Target, a DUF5082 domain-containing protein from Eubacteriales: MAGIYWYECRIEEAQRKIASLKDKLDNLNSMKSEVSNGADITQGQIEKKRKTAKDLLMMESRLPLVRSLNDKVQENVDDTFRYNMLSKFDDADAEVNSAIHKVQEEIEEQNEIIRQCRLEIIRIQEEERREAARRESERNKI

Starting design, a 69-residue minibinder: MSEKKRRETALIEELARLFHPAAGGSPEAKKEYEKIVEKLIKMDLTEDEVIEKMVDFFLKMFRKKLKNL

A model of the two together, with the target as the first chain:
């Protein structure tokens, strides 16, 4: 049967692991912000490019049908490119979210270990108290 | 040919490095980013090619950082 010292050592080890995991989680949250900001910047560059191209197209032709057809073709090309670029950021965001979830699960596992160890320490302390009361009772029968 | 490709790669790498300052919302980093994009366009890259190469390099470095955590 493990003693209180063994459970206290396990608690301390789990607490150190949780501290390390929380540092990793802070780094992952920072990386999630990096991906989000990168996507915003990329979206802005694509939107700026599209506005400039549309303005030049409207200046090149006076015929409404030709302008309308050219605009629709350019919109489809730009929408496909936007989708492809933002999809790359969505994939990276999913990867960091998965890493965050895994670290959170590891923290929860360590907290459960601590909870179980604390319950065992309480059980052992209660047993020791009951045994001490029994020994005192025997001494008093003299 | 090799020299032009080396200069292109160096500019793309600098664009990717600017994402860290731009992620903090730096207006100066955003302006520097646009200046480098203009340089790459003058080197016969289309805007789509510049954006895609930068995004691919940025995400390559991001995934390397993620793997090392």
């Amino acid at each position: 049967m493990a003693g209180i010292y063994w459970y206290e050592c396990r608690i301390e080890e789990a607490q150190r692991k949780i501290a390390s995991l929380k540092d990793k989680l802070d780094n992952l949250n920072s990386m999630k912000s990096e991906v989000s900001n990168g996507a915003d910047i990329t979206q802005g560059q694509i939107e700026k490019k599209r506005k400039t191209a549309k303005d030049l197209l409207m200046m090149e032709s006076r015929l409404p049908l030709v302008r309308s057809l050219n605009d629709k073709v350019q919109e489809n090309v730009d929408d496909t490119f936007r989708y492809n670029m933002l999809s790359k950021f969505d994939d990276a965001d999913a990867e960091v979210n998965s890493a965050i979830h895994k670290v959170q699960e590891e923290i929860e596992e360590q907290n459960e270990i601590i909870r179980q160890c604390r319950l065992e320490i309480i059980r052992i302390q209660e047993e020791e108290r009951r045994e001490a009361a029994r020994r005192e009772s025997e001494r008093n029968k003299i | 040919m090799s020299e032009k490709k080396r200069r292109e790669t160096a500019l793309i790498e600098e664009l990717a490095r600017l994402f860290h300052p731009a992620a903090g919302g730096s207006p100066e980093a955003k302006k520097e980013y646009e200046k480098i994009v203009e340089k790459l366009i003058k080197m016969d890259l289309t805007e789509d090619e510049v954006i895609e190469k930068m995004v691919d390099f940025f995400l390559k470095m991001f995934r390397k950082k993620l793997k090392n955590l």

The site is a helical surface where the target's hydrophobic Met31, Val35, Ile41, Phe81 and Phe89 lie among charged residues such as Glu34, Lys49, Lys88 and Glu95. The binder meets it mainly through helix 3. All structures and binding effects described here are computed, not measured.

## Position 59, phenylalanine

Scoring p.Leu59Phe suggests essentially unchanged predicted binding. In helix 3, binder Leu59 rests against target Lys88 and Phe89; the ring keeps both and reaches Ala92. The salt bridge from binder Glu52 to target Lys88 disappears, possibly offsetting that gain.

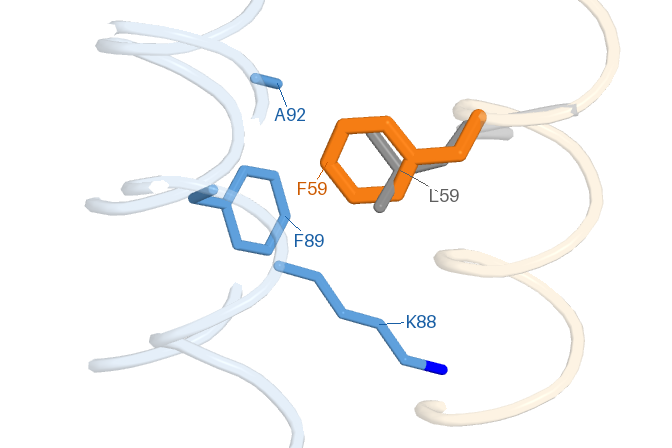
Substitution p.Leu59Phe beside target Lys88, Phe89 and Ala92, with the old side chain gray, the new one orange and target residues blue. The close-ups each come from a single predicted structure, whose polar contacts are dashed; the text counts only contacts that most of the models share.

## Position 62, aspartate

Per the model, p.Phe62Asp probably lowers affinity sharply. Binder Phe62, in helix 3, covers target Met31, Val35 and Ala92. The mutant cannot be placed reliably on the target, plausibly because a carboxylate is costly to bury in this nonpolar patch.

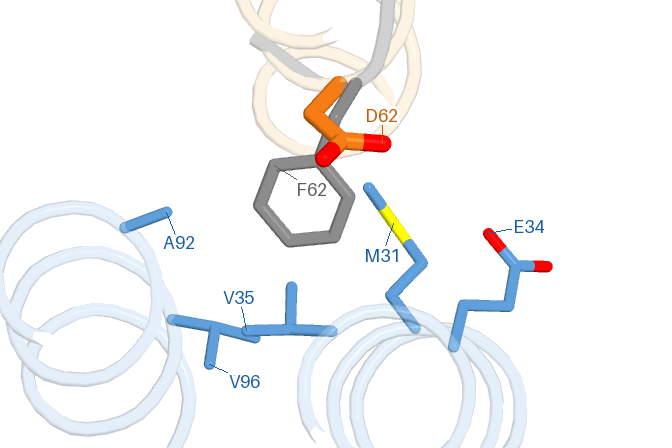
Substitution p.Phe62Asp, laid onto the earlier pose, with target Met31, Glu34, Val35, Ala92 and Val96.

## Position 23, glycine

Given p.Ala23Gly, the binder is predicted to bind better. In helix 1, Ala23 contacts target Asn37, whereas glycine only grazes target Ile41. Binder Tyr33 gains a hydrogen bond to target Gln45, so removing the methyl group may let the binder settle differently. This mutant becomes the best design so far.

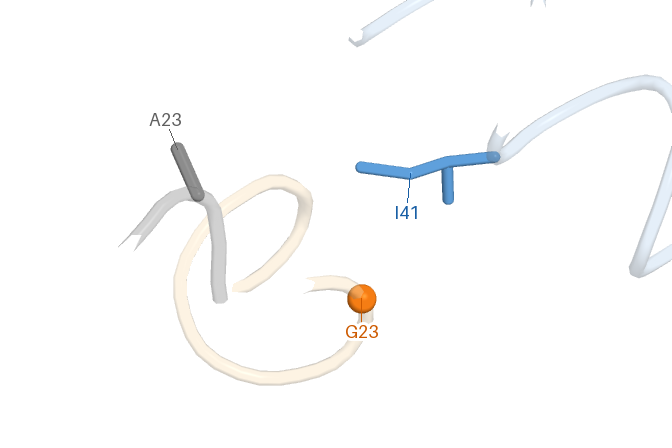
Substitution p.Ala23Gly near target Ile41, with the old binder laid onto the new pose.

## Position 62, leucine

The predicted effect of p.Phe62Leu on binding is neutral. Leucine retains target Met31 and Val35 but gives up Ala92 and Val96, which the ring reaches in the best design so far. Set beside the aspartate mutant, this suggests that nonpolar character matters more here than aromaticity.

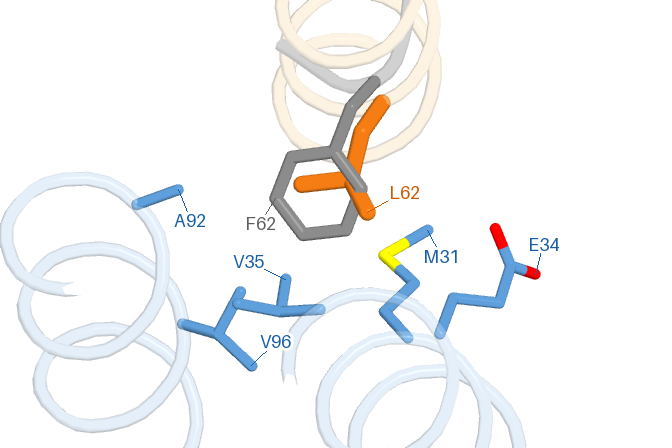
Substitution p.Phe62Leu with target Met31, Glu34, Val35, Ala92 and Val96.

## Position 47, methionine

Relative to the best design so far, p.Glu47Met leaves the modelled interaction neither stronger nor weaker. Binder Glu47, early in helix 3, lies against target Lys49 without forming a salt bridge. Methionine preserves that contact, so the negative charge appears dispensable.

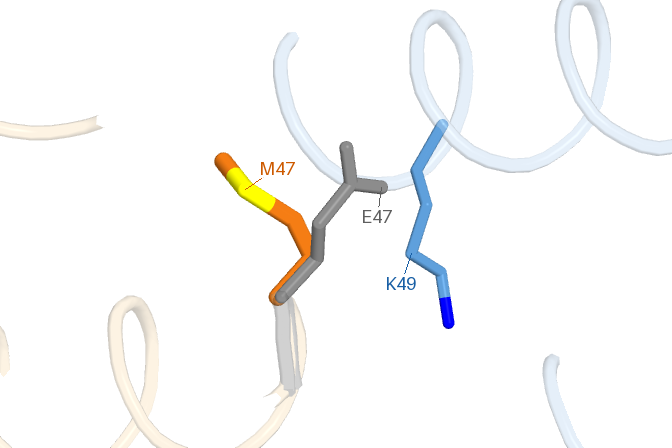
Substitution p.Glu47Met beside target Lys49.

## Position 59, tryptophan

The p.Leu59Trp mutant's predicted affinity falls steeply. The indole keeps target Lys88 but trades Phe89 for Asp91 and Ala92. Binder Glu52 loses its salt bridge and Tyr33 its hydrogen bond. The tolerated phenylalanine also breaks that bridge, so the likelier cause is a side chain too bulky to stay against target Phe89.

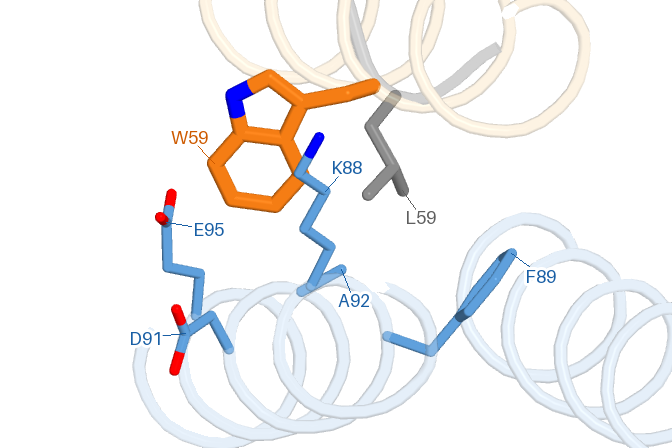
Substitution p.Leu59Trp with target Lys88, Phe89, Asp91, Ala92 and Glu95.

## Position 48, asparagine

Scoring p.Asp48Asn suggests little change in computed binding. Binder Asp48, in helix 3, forms a salt bridge with target Lys49 and touches Phe81. The similarly sized amide stays on Phe81 and hydrogen-bonds to the lysine, apparently an adequate replacement.

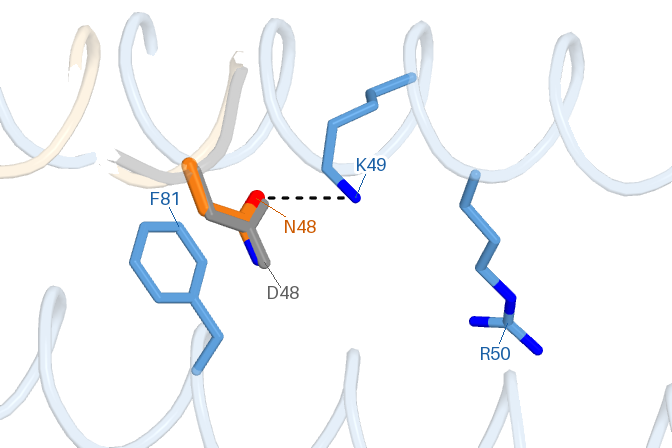
Substitution p.Asp48Asn with target Lys49, Arg50 and Phe81.

## Position 65, tyrosine

Per the model, p.Lys65Tyr probably causes a large drop in affinity. Late in helix 3, binder Lys65 lies along target Met31 and pairs with the charge of Glu34. Tyrosine keeps only the Met31 contact, and binder Tyr33 loses its hydrogen bond. The missing salt bridge is a plausible cause, though ring bulk may contribute.

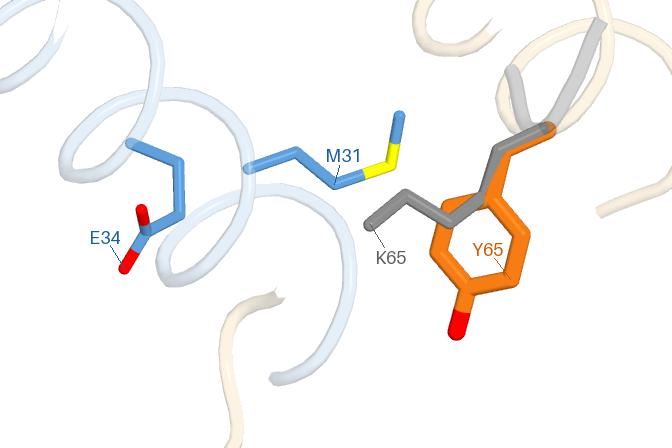
Substitution p.Lys65Tyr beside target Met31 and Glu34.

## Position 47, glutamine

With p.Glu47Gln, the binder is predicted to bind worse. Glutamine contacts target Lys49 just as glutamate does, and binder Ile51 and Val55 even gain packing. The contacts do not explain the decline, nor does charge loss alone, since uncharged methionine is tolerated.

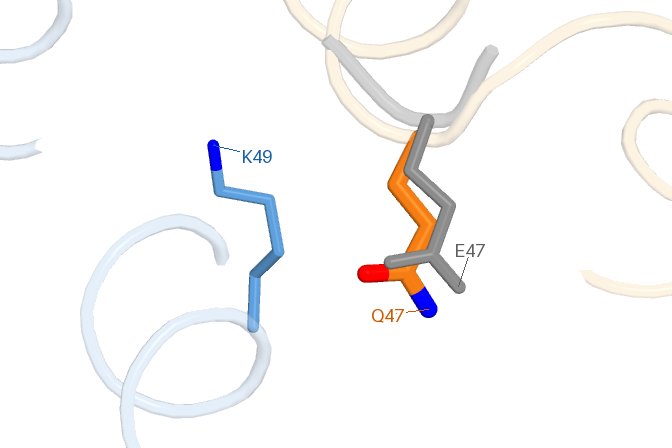
Substitution p.Glu47Gln beside target Lys49.

## Position 33, glutamate

The computed effect of p.Tyr33Glu is neutral. Binder Tyr33, in helix 2, packs against and hydrogen-bonds to target Gln45; glutamate makes no lasting contact. The salt bridge from binder Glu34 to target Lys48 also goes. Helix 1 may compensate, as binder Leu15 and Leu18 now meet target Gln45 and Ile41, respectively.

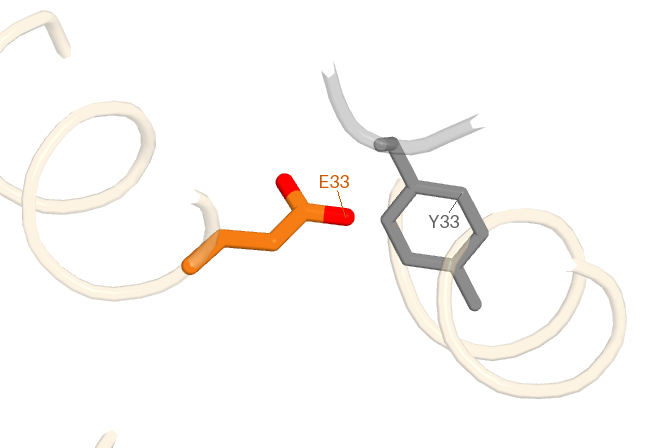
Substitution p.Tyr33Glu, with the old binder laid onto the new pose and no target residue close enough to draw.

## Position 20, phenylalanine

Against the best design so far, p.His20Phe makes no clear difference to the predicted interaction. Binder His20, in helix 1, touches target Glu34 and Asn37 and hydrogen-bonds to the backbone of the former. Phenylalanine instead lies against target Gly38, Ile41 and Phe89, seemingly an even exchange of polar for nonpolar contact.

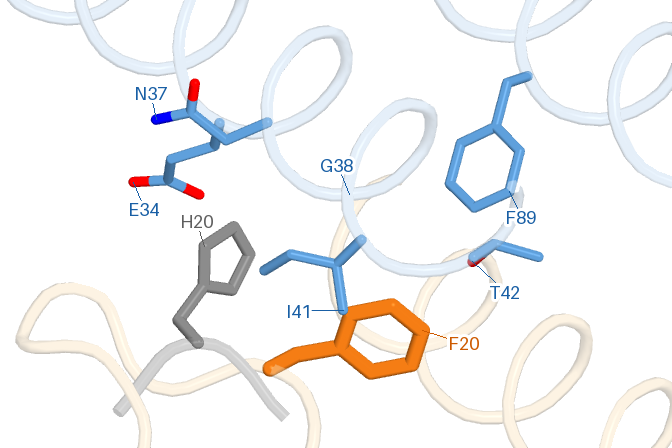
Substitution p.His20Phe with target Glu34, Asn37, Gly38, Ile41, Thr42 and Phe89.

## Position 69, phenylalanine

The p.Leu69Phe mutant's expected affinity is maintained. At the binder's C-terminus, beyond helix 3, either side chain touches target Lys24, Asn27, Leu28 and Met31. The ring finds no new partner, which may be why it adds nothing.

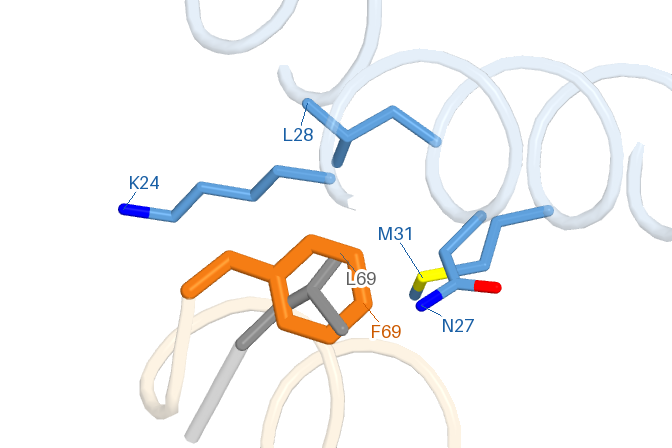
Substitution p.Leu69Phe with target Lys24, Asn27, Leu28 and Met31.

## Position 52, aspartate

Scoring p.Glu52Asp suggests poorer predicted binding. Binder Glu52, in helix 3, spans target Phe81 and Met85 and forms a salt bridge with Lys88. Aspartate keeps the bridge and Met85 but falls short of Phe81, while binder Tyr33 loses its hydrogen bond. Since the charge is unchanged, shorter reach or aspartate's weaker helix preference may be responsible.

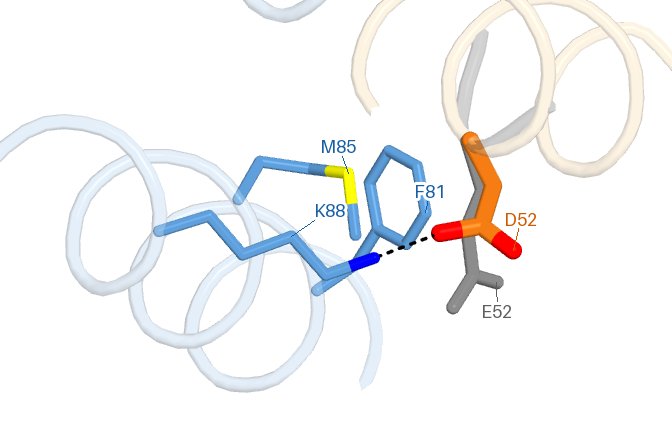
Substitution p.Glu52Asp with target Phe81, Met85 and Lys88.

## Position 36, glutamate

Per the model, p.Ile36Glu probably boosts affinity. Neither side chain at this helix 2 position contacts the target steadily, so the effect appears indirect. Binder Tyr33 and Glu34 release target Gln45 and Lys48, while binder Leu11 and Leu15 engage target Gln45 and binder Leu18 meets target Ile41. A similar shift accompanies the neutral p.Tyr33Glu, so it explains the gain only in part, if at all. This mutant, which retains Gly23, becomes the best design so far.

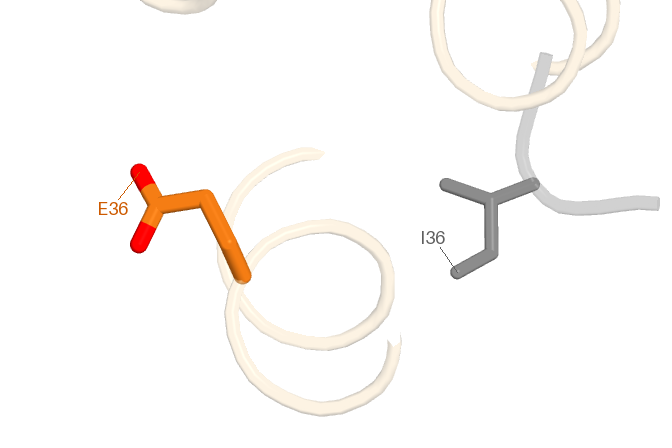
Substitution p.Ile36Glu, with the old binder laid onto the new pose and no target residue close enough to draw.

## Position 48, isoleucine

Given p.Asp48Ile, the binder is expected to bind no differently. Isoleucine stays against target Phe81 but cannot keep aspartate's salt bridge to Lys49. Binder Glu47 takes over that pairing, which may cushion the loss.

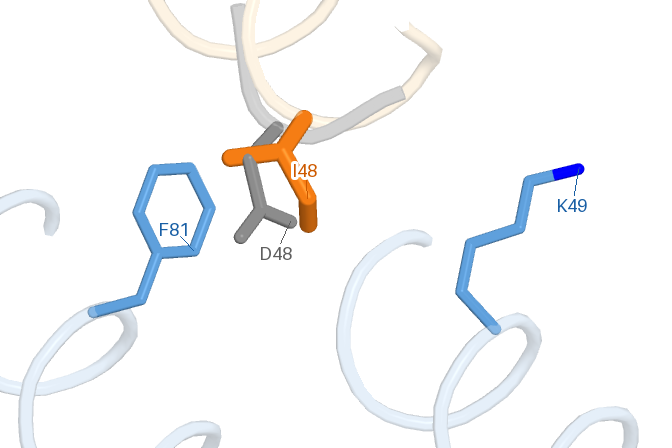
Substitution p.Asp48Ile with target Lys49 and Phe81.

## Position 63, methionine

The modelled effect of p.Arg63Met is neutral. Binder Arg63, in helix 3, both packs against target Glu95 and forms a salt bridge with it. Methionine keeps only the packing, and binder Leu66 gains contact with target Val96. The bridge either contributes little or is offset by that contact.

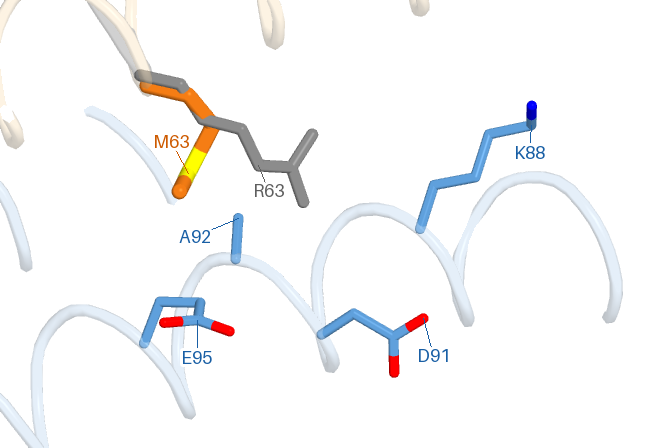
Substitution p.Arg63Met with target Lys88, Asp91, Ala92 and Glu95.

## Position 23, asparagine

Compared with the best design so far, p.Gly23Asn leaves predicted binding about level. Both residues merely brush target Glu34, although binder Ala22 loses its contact with target Asn37. Tolerance of asparagine argues against a simple need for minimal size, at least with binder Glu36 present.

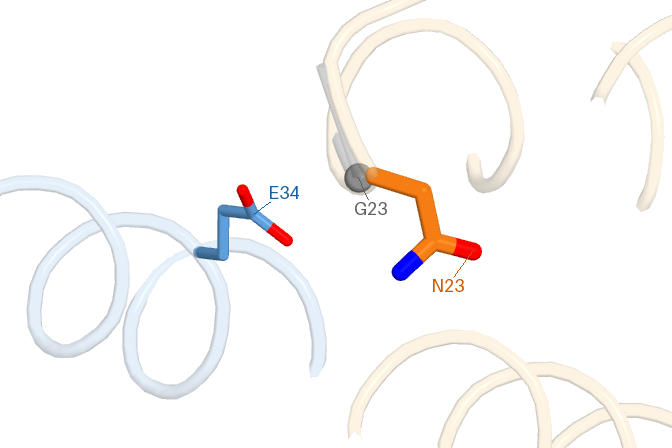
Substitution p.Gly23Asn near target Glu34.

## The final design and the target's preferences

The best design overall carries p.Ala23Gly and p.Ile36Glu: MSEKKRRETALIEELARLFHPAGGGSPEAKKEYEKEVEKLIKMDLTEDEVIEKMVDFFLKMFRKKLKNL

It is predicted to bind far better than the starting design, and its interface is modelled with confidence.

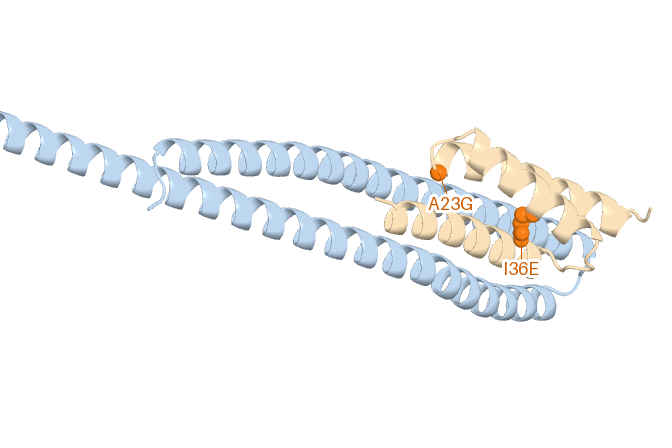
The final complex, with the target pale blue, the binder pale orange and side chains that differ from the start as orange spheres.

The predictions favor a nonpolar face on binder helix 3. Position 62 suits phenylalanine or leucine over target Met31 and Val35, and position 59 suits either against target Lys88 and Phe89. Binder Ile51, Val55, Phe58 and Leu66, none of them varied, extend this face, and leucine or phenylalanine at 69 completes it. Helix 1 adds Leu11, Leu15, Leu18 and Phe19 along target Gly38, Ile41 and Gln45.

Among the charged positions, the predictions favor keeping binder Lys65 opposite target Glu34 and the full length of binder Glu52 beside target Met85 and Lys88. The salt bridges from binder positions 48 and 63 appear replaceable. Both modelled gains come from positions with little or no target contact afterward: glycine at 23, where asparagine later serves about equally, and glutamate at 36. The binder residues to avoid are aspartate at 62, tryptophan at 59 and tyrosine at 65, with smaller predicted penalties for aspartate at 52 and glutamine at 47.